Mutations at the interface of a nanobody and a DUF2442 protein

The target was a DUF2442 domain-containing protein from the PVC group of bacteria, and the sequence used may represent only one domain of it.

Target sequence: MMHFVKKVEYVNEYKLRLTFENGKVKIFDMEDRLRTAKNMFLPLKDIEFFKKVKCEEGTIVWPNGVDLCPDVLYKCSKDIPKEKKSKTIRKKATAKKPIHKRIPH

Its binding site combined helices, strands and loops. The binder was a 120-residue nanobody that approached this surface with its three complementarity-determining regions (CDRs).

Starting nanobody: DVQLVESGGGLVQPGGSLRLSCAASGDISSLWRMGWYRQAPGKQRELVATINFIGRINYADSVKGRFTISRDNAKNTVYLQMNSLRPEDTAVYYCNAGDAYGLSPDDGYWGQGTLVTVSS

This is the structural model for those sequences.
């Protein structure tokens, strides 16, 4: 079964946050793919045009009609790190100098 | 890998109709966006129509209102119904399936081509 997208949000640079119908949220980074963009994908190199992406009918679409395969979006996007997963009890927020990045696990 | 087999080309008079078919087999992830391109003698290959797996369609301006693209996902087959044919529609018509990312026809798969001749 194809993994359809139900929401897209621009993050920064050429990164999009994709919410899939199965509830997963992933980051799709198009920077490398756009470096060799051709034909109808060339306008996406313009960041103001890139930002005009919309979610339509289970995938993402740009105003010139370019769209991407939802399964490619699902497989090639990275899961968002789970930094809010566990209950975090903070008695003293910075008594030590913790590595904030380590919160995920 | 993907194999594309076109059929349905032929000789037809101006104002006539033809229906092209393209049957696809192989890796289905490459079949997200399929379409038809054409190349007349001495000209560059040009877009005619594309359709994605969920039915989003794009037509070249020169064929809007005359050509209709459709697909049968269960059969992995895409169709081009060509009505009101004109001599300038004479070309070899190629089926295309995009690459695994669905990004570019140049990086995808092409059929062998089927000749359409529109002549009195």

Residues are numbered sequentially along each chain, without an antibody numbering scheme. At the start, binder W32, R33 and N52 all made polar contacts with target D67, while binder Y101 and L103 lay against the helical part of the site. Each round mutated the template, meaning the best design up to that point. All structures and binding outcomes described here came from a model, and none was measured.

1. The mutation A100L enlarged a CDR3 alanine that only grazed target V72. In this variant, predicted recognition of the target was about equal to that of the template. Leucine also made only glancing contact with V72, so its extra bulk apparently found nothing to fill. The starting design remained the template.

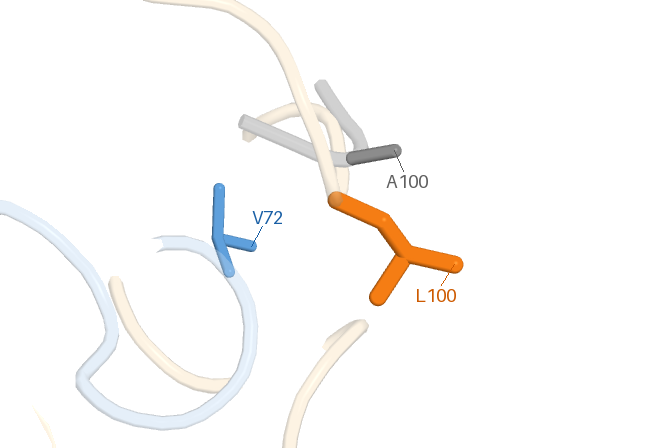
A100L beside target V72, with the old side chain in gray, the new one in orange and the target in blue. In every panel, a dashed line is a polar contact in that particular model; the text follows the consensus of the predictions, so the two can differ.

2. In CDR2, N58I replaced an asparagine that lightly touched target M40. Introducing it was predicted to raise binding. Isoleucine packed against target M40 and G65, and a branched hydrocarbon probably suited the nonpolar methionine better than an amide had. N58I was carried forward.

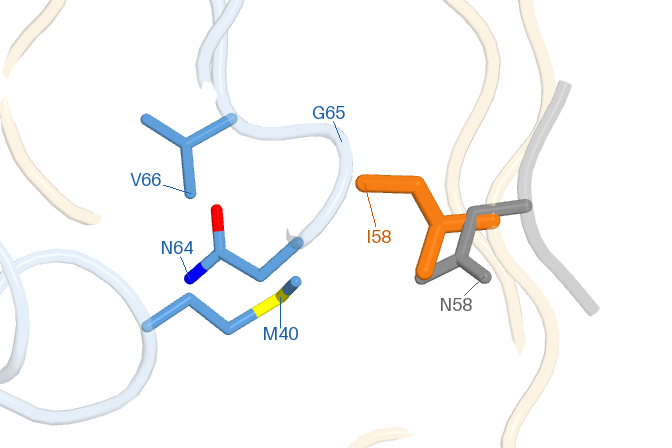
N58I with target M40, N64, G65 and V66.

3. S104N changed a CDR3 serine that sat at the fringe of target K38 and F41. With it in place, the binder appeared in the model to outbind the template by a wide margin. Asparagine hydrogen-bonded to the backbone of target T36 and packed against K38, suggesting that its longer reach helped. Elsewhere, binder T50 took over from I58 against target M40, and binder R56 gained packing with target V61 and D67. S104N joined the template.

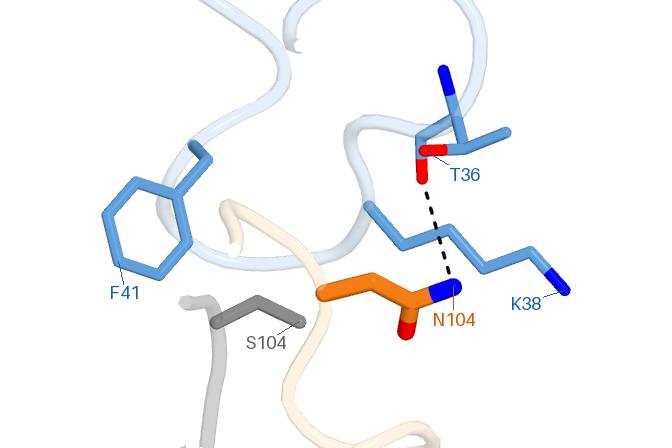
S104N with target T36, K38 and F41.

4. I54L moved the branch point of a CDR2 side chain that by now only brushed target E57. With this mutation, the complex was expected to form about as readily as before. Leucine skimmed target F4 and E57, consistent with a peripheral position. The hydrogen bond from binder N104 to target T36 disappeared at no evident cost, so that bond alone was unlikely to explain round 3. The template kept I54.

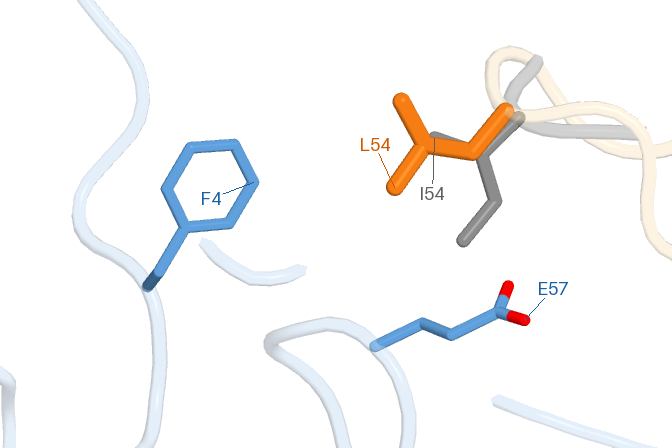
I54L with target F4 and E57.

5. R33K substituted lysine for the CDR1 arginine, which lay against target M40 and formed a salt bridge with D67. The thing to know about R33K is that it greatly weakened the predicted interaction. Lysine kept the salt bridge but lost the M40 packing. Contacts from binder T50, I58 and Y101 to target M40, V66 and R33, respectively, also vanished. Positive charge seemed insufficient without arginine's broad, flat guanidinium group, and the mutation was dropped.

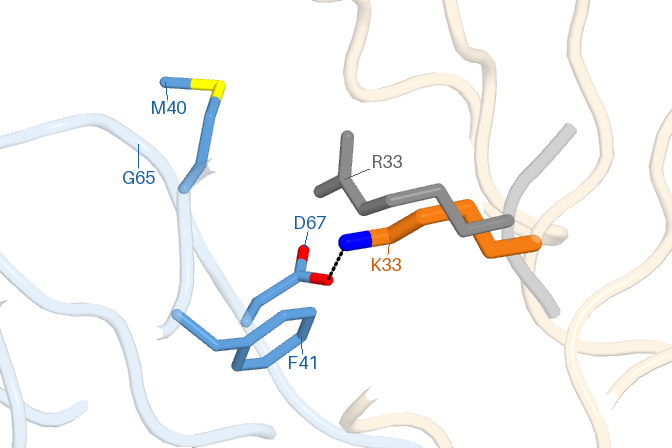
Binder R33K with target M40, F41, G65 and D67.

6. P105D put aspartate in place of a CDR3 proline that rested on target K38 and N39. The sequence containing it was modelled as binding much more loosely than the template. Aspartate hardly reached either residue, despite its charge being opposite to that of K38, and packing around target M40 was rearranged. Proline's ring probably supplied both a contact surface and a restraint on the loop, and it was retained.

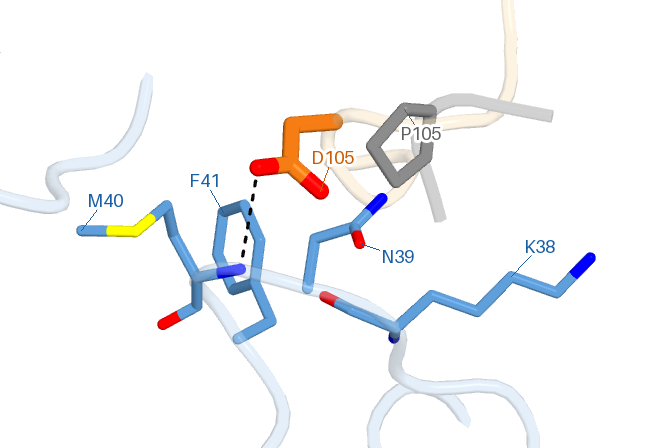
P105D with target K38, N39, M40 and F41.

7. I58N restored the original asparagine where the template's isoleucine contacted target G65 and V66. In this variant, computed recognition was far poorer. Asparagine packed against target M40 instead, while binder T50 lost its contact with M40 and binder P105 lost its contact with target K38. As in round 2, a small polar amide seemed ill suited to this patch, so I58 stayed.

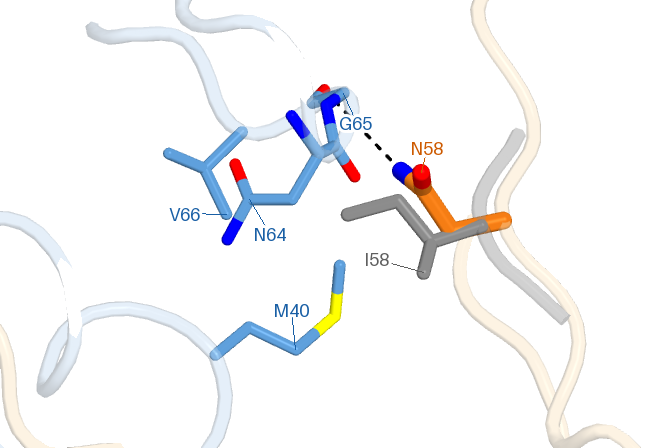
I58N with target M40, N64, G65 and V66.

8. N52S shortened a CDR2 residue that hydrogen-bonded to target D67. Introducing it raised predicted binding. Serine preserved the bond, and new packing appeared between binder I28 and target M2, binder R56 and target E56, and binder I58 and target M40. Binder R56 gave up a salt bridge to D67, and binder N104 its bond to T36. The smaller hydrogen-bond donor may have let its neighbours settle closer to the target. N52S was carried forward.

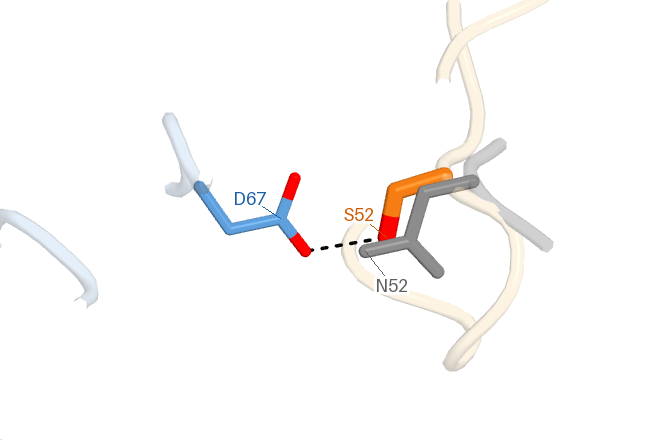
N52S with target D67.

9. Y101L removed an aromatic ring from CDR3, where tyrosine packed against target V72 and C76 and made a backbone hydrogen bond to target R33. With leucine in place, the binder appeared to underperform the template in the prediction. Leucine contacted target F28, L68, V72 and L73 and formed a main-chain hydrogen bond with C69. However, binder L103 lost its packing with target A37 and its main-chain bond with K38. The new contacts may have come at the price of displacing the loop, and Y101 was kept.

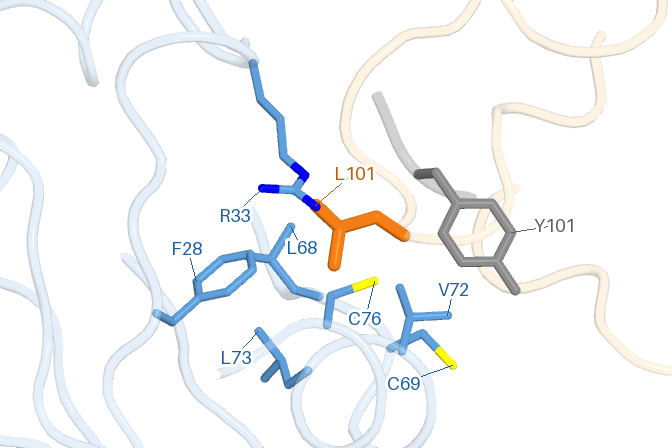
Y101L with target F28, R33, L68, C69, V72, L73 and C76.

10. Y101F took only the hydroxyl from the same tyrosine, which lay on target V72 and C76. After this mutation, the complex was predicted to form about as readily as with the template. Phenylalanine reproduced both the packing and the backbone bond to target R33. Taken with round 9, this suggested that the ring mattered and the hydroxyl was dispensable. The template was unchanged.

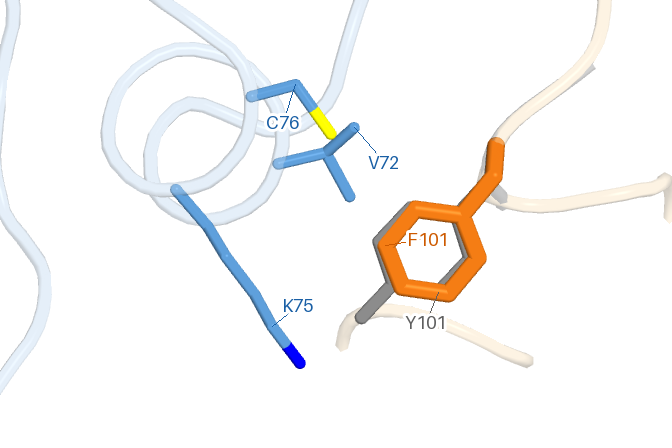
Y101F with target V72, K75 and C76.

11. R33E reversed the charge of the binder arginine, which in this template bridged to target D67 and hydrogen-bonded to the backbone of G65. The main point about R33E is that it weakened the modelled interaction. Glutamate made neither bond and only grazed target M40 and F41. An acid could not replace arginine as a hydrogen-bond donor and may also have been repelled by D67. Arginine stayed.

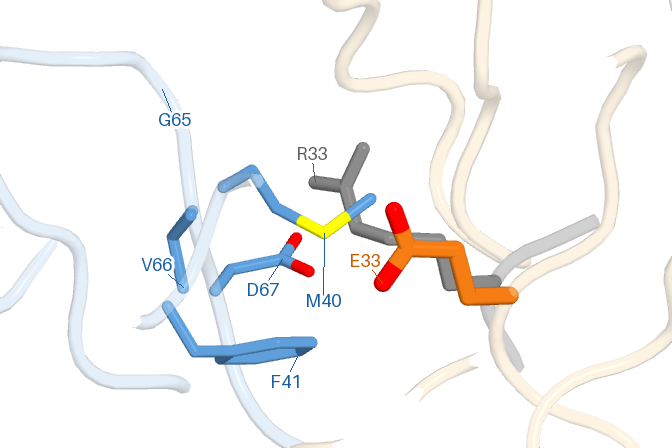
Binder R33E with target M40, F41, G65, V66 and D67.

12. P105L exchanged the CDR3 proline, now seated against target K38, N39 and F41, for a larger nonpolar residue. The resulting sequence was predicted to bind far more loosely. Leucine retained only the N39 contact. Binder L103 also came away from target M30 and L34, and binder Y101 lost its bond to target R33. Since both a charged and a hydrophobic replacement had fared badly, proline's shape and rigidity were the likely requirement. The mutation was discarded.

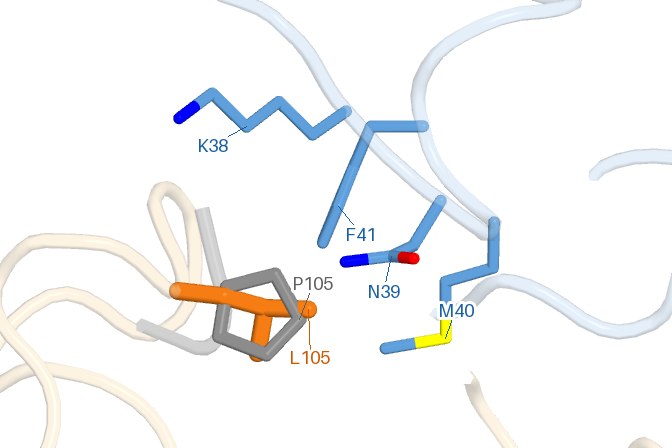
P105L with target K38, N39, M40 and F41.

13. I58Y placed an aromatic ring where isoleucine touched target M40, N64, G65 and V66. With it in place, the binder appeared to match the template in computed binding. Tyrosine packed against M40 alone. Binder L47 reached target N39 and binder N104 regained its bond to T36, while binder P105 left K38 and N39. Asparagine had also touched M40 in round 7, so a substantial nonpolar surface seemed to matter more than any particular contact. The template kept I58.

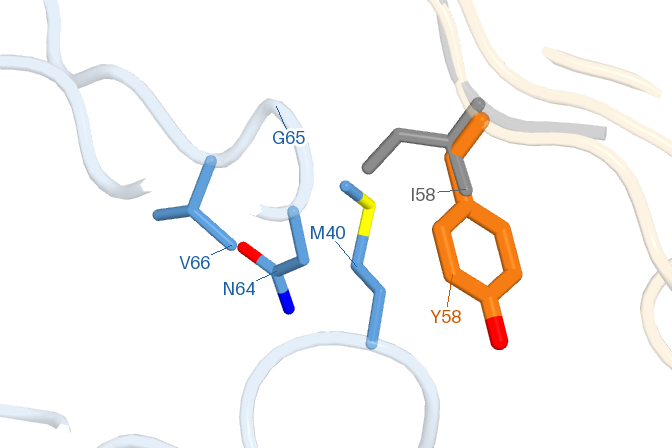
I58Y with target M40, N64, G65 and V66.

14. R33Y replaced the binder arginine that held target G65 and D67 with tyrosine. In this variant, predicted recognition was poorer than in the template. Tyrosine packed against target M40 and F41 and hydrogen-bonded to both the side chain and backbone of D67, while binder R56 picked up a salt bridge to D67. These gains apparently could not offset the loss of arginine's own salt bridge and its bond to G65. R33Y was not adopted.

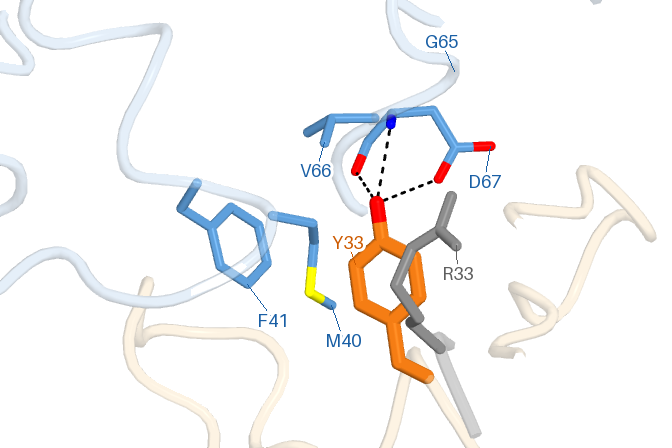
Binder R33Y with target M40, F41, G65, V66 and D67.

15. T50R put a long, charged side chain at a CDR2 position where threonine made slight contact with target M40. With this mutation, the complex was expected to form much less readily. The new arginine packed against M40 and bonded to the backbone of target G65, but binder R33 lost its own bond to G65. Binder W32 and R56 also lost packing with target D67 and E56, respectively. The added arginine probably competed for space that was already well used, and T50 remained.

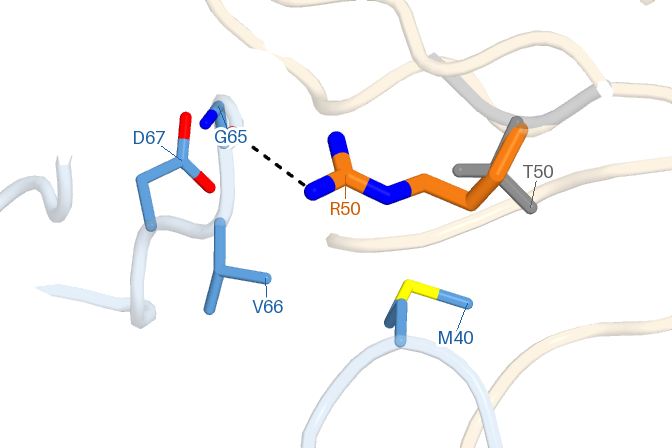
T50R with target M40, G65, V66 and D67.

16. R33N substituted a short, neutral amide for the binder arginine bonded to target G65 and D67. The point to note is that it weakened the predicted interaction. Asparagine made only marginal contact with target M40, F41 and D67, presumably lacking both reach and charge. The contacts did not explain why lysine, tested on an earlier template, had cost more than this less conservative change. The template kept its arginine.

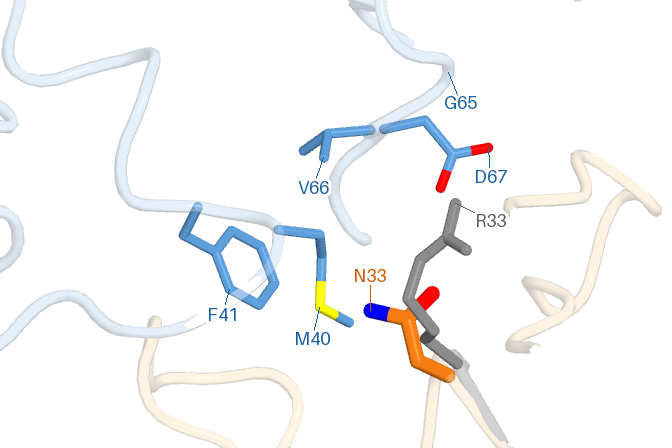
Binder R33N with target M40, F41, G65, V66 and D67.

The best design overall was the template established in round 8, carrying N52S, N58I and S104N. It was predicted to bind far better than the starting nanobody, and its interface was modelled with confidence.

Final nanobody: DVQLVESGGGLVQPGGSLRLSCAASGDISSLWRMGWYRQAPGKQRELVATISFIGRIIYADSVKGRFTISRDNAKNTVYLQMNSLRPEDTAVYYCNAGDAYGLNPDDGYWGQGTLVTVSS

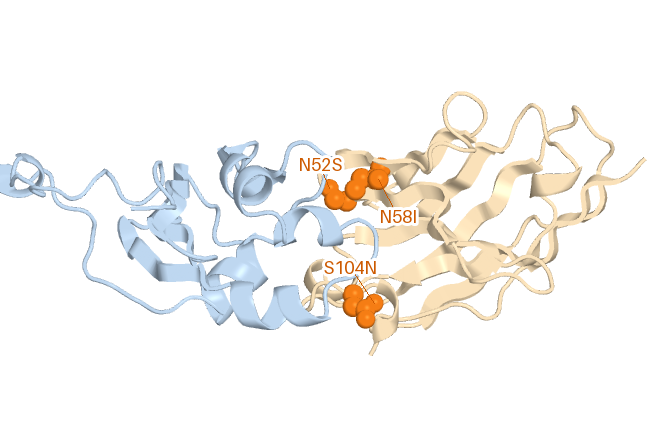
The final complex, with the target in pale blue, the binder in pale orange and the side chains that differ from the start as orange spheres.

The predictions favored a binder that surrounded target D67 with polar partners. Binder position 33 called for arginine, which engaged both D67 and the G65 backbone and outperformed lysine, glutamate, tyrosine and asparagine. At binder position 52, serine served better than asparagine. Binder W32 also bonded to D67, and binder R56 paired with target E56 and E57, although neither position was varied. Near target M40, the preference was for isoleucine or tyrosine at binder position 58 and for the small threonine over arginine at position 50.

In CDR3, the predictions favored an aromatic ring at position 101 against target V72 and C76, asparagine over serine at 104, and proline at 105 against target K38, N39 and F41. Binder L103, never mutated, supplied nonpolar packing around target M30, L34 and F41. Leucine at binder position 54 or 100 offered no predicted gain. The changes to avoid were replacing binder R33 or P105, removing the ring at 101, returning asparagine to 58 and crowding position 50, even when the new side chain made contacts of its own.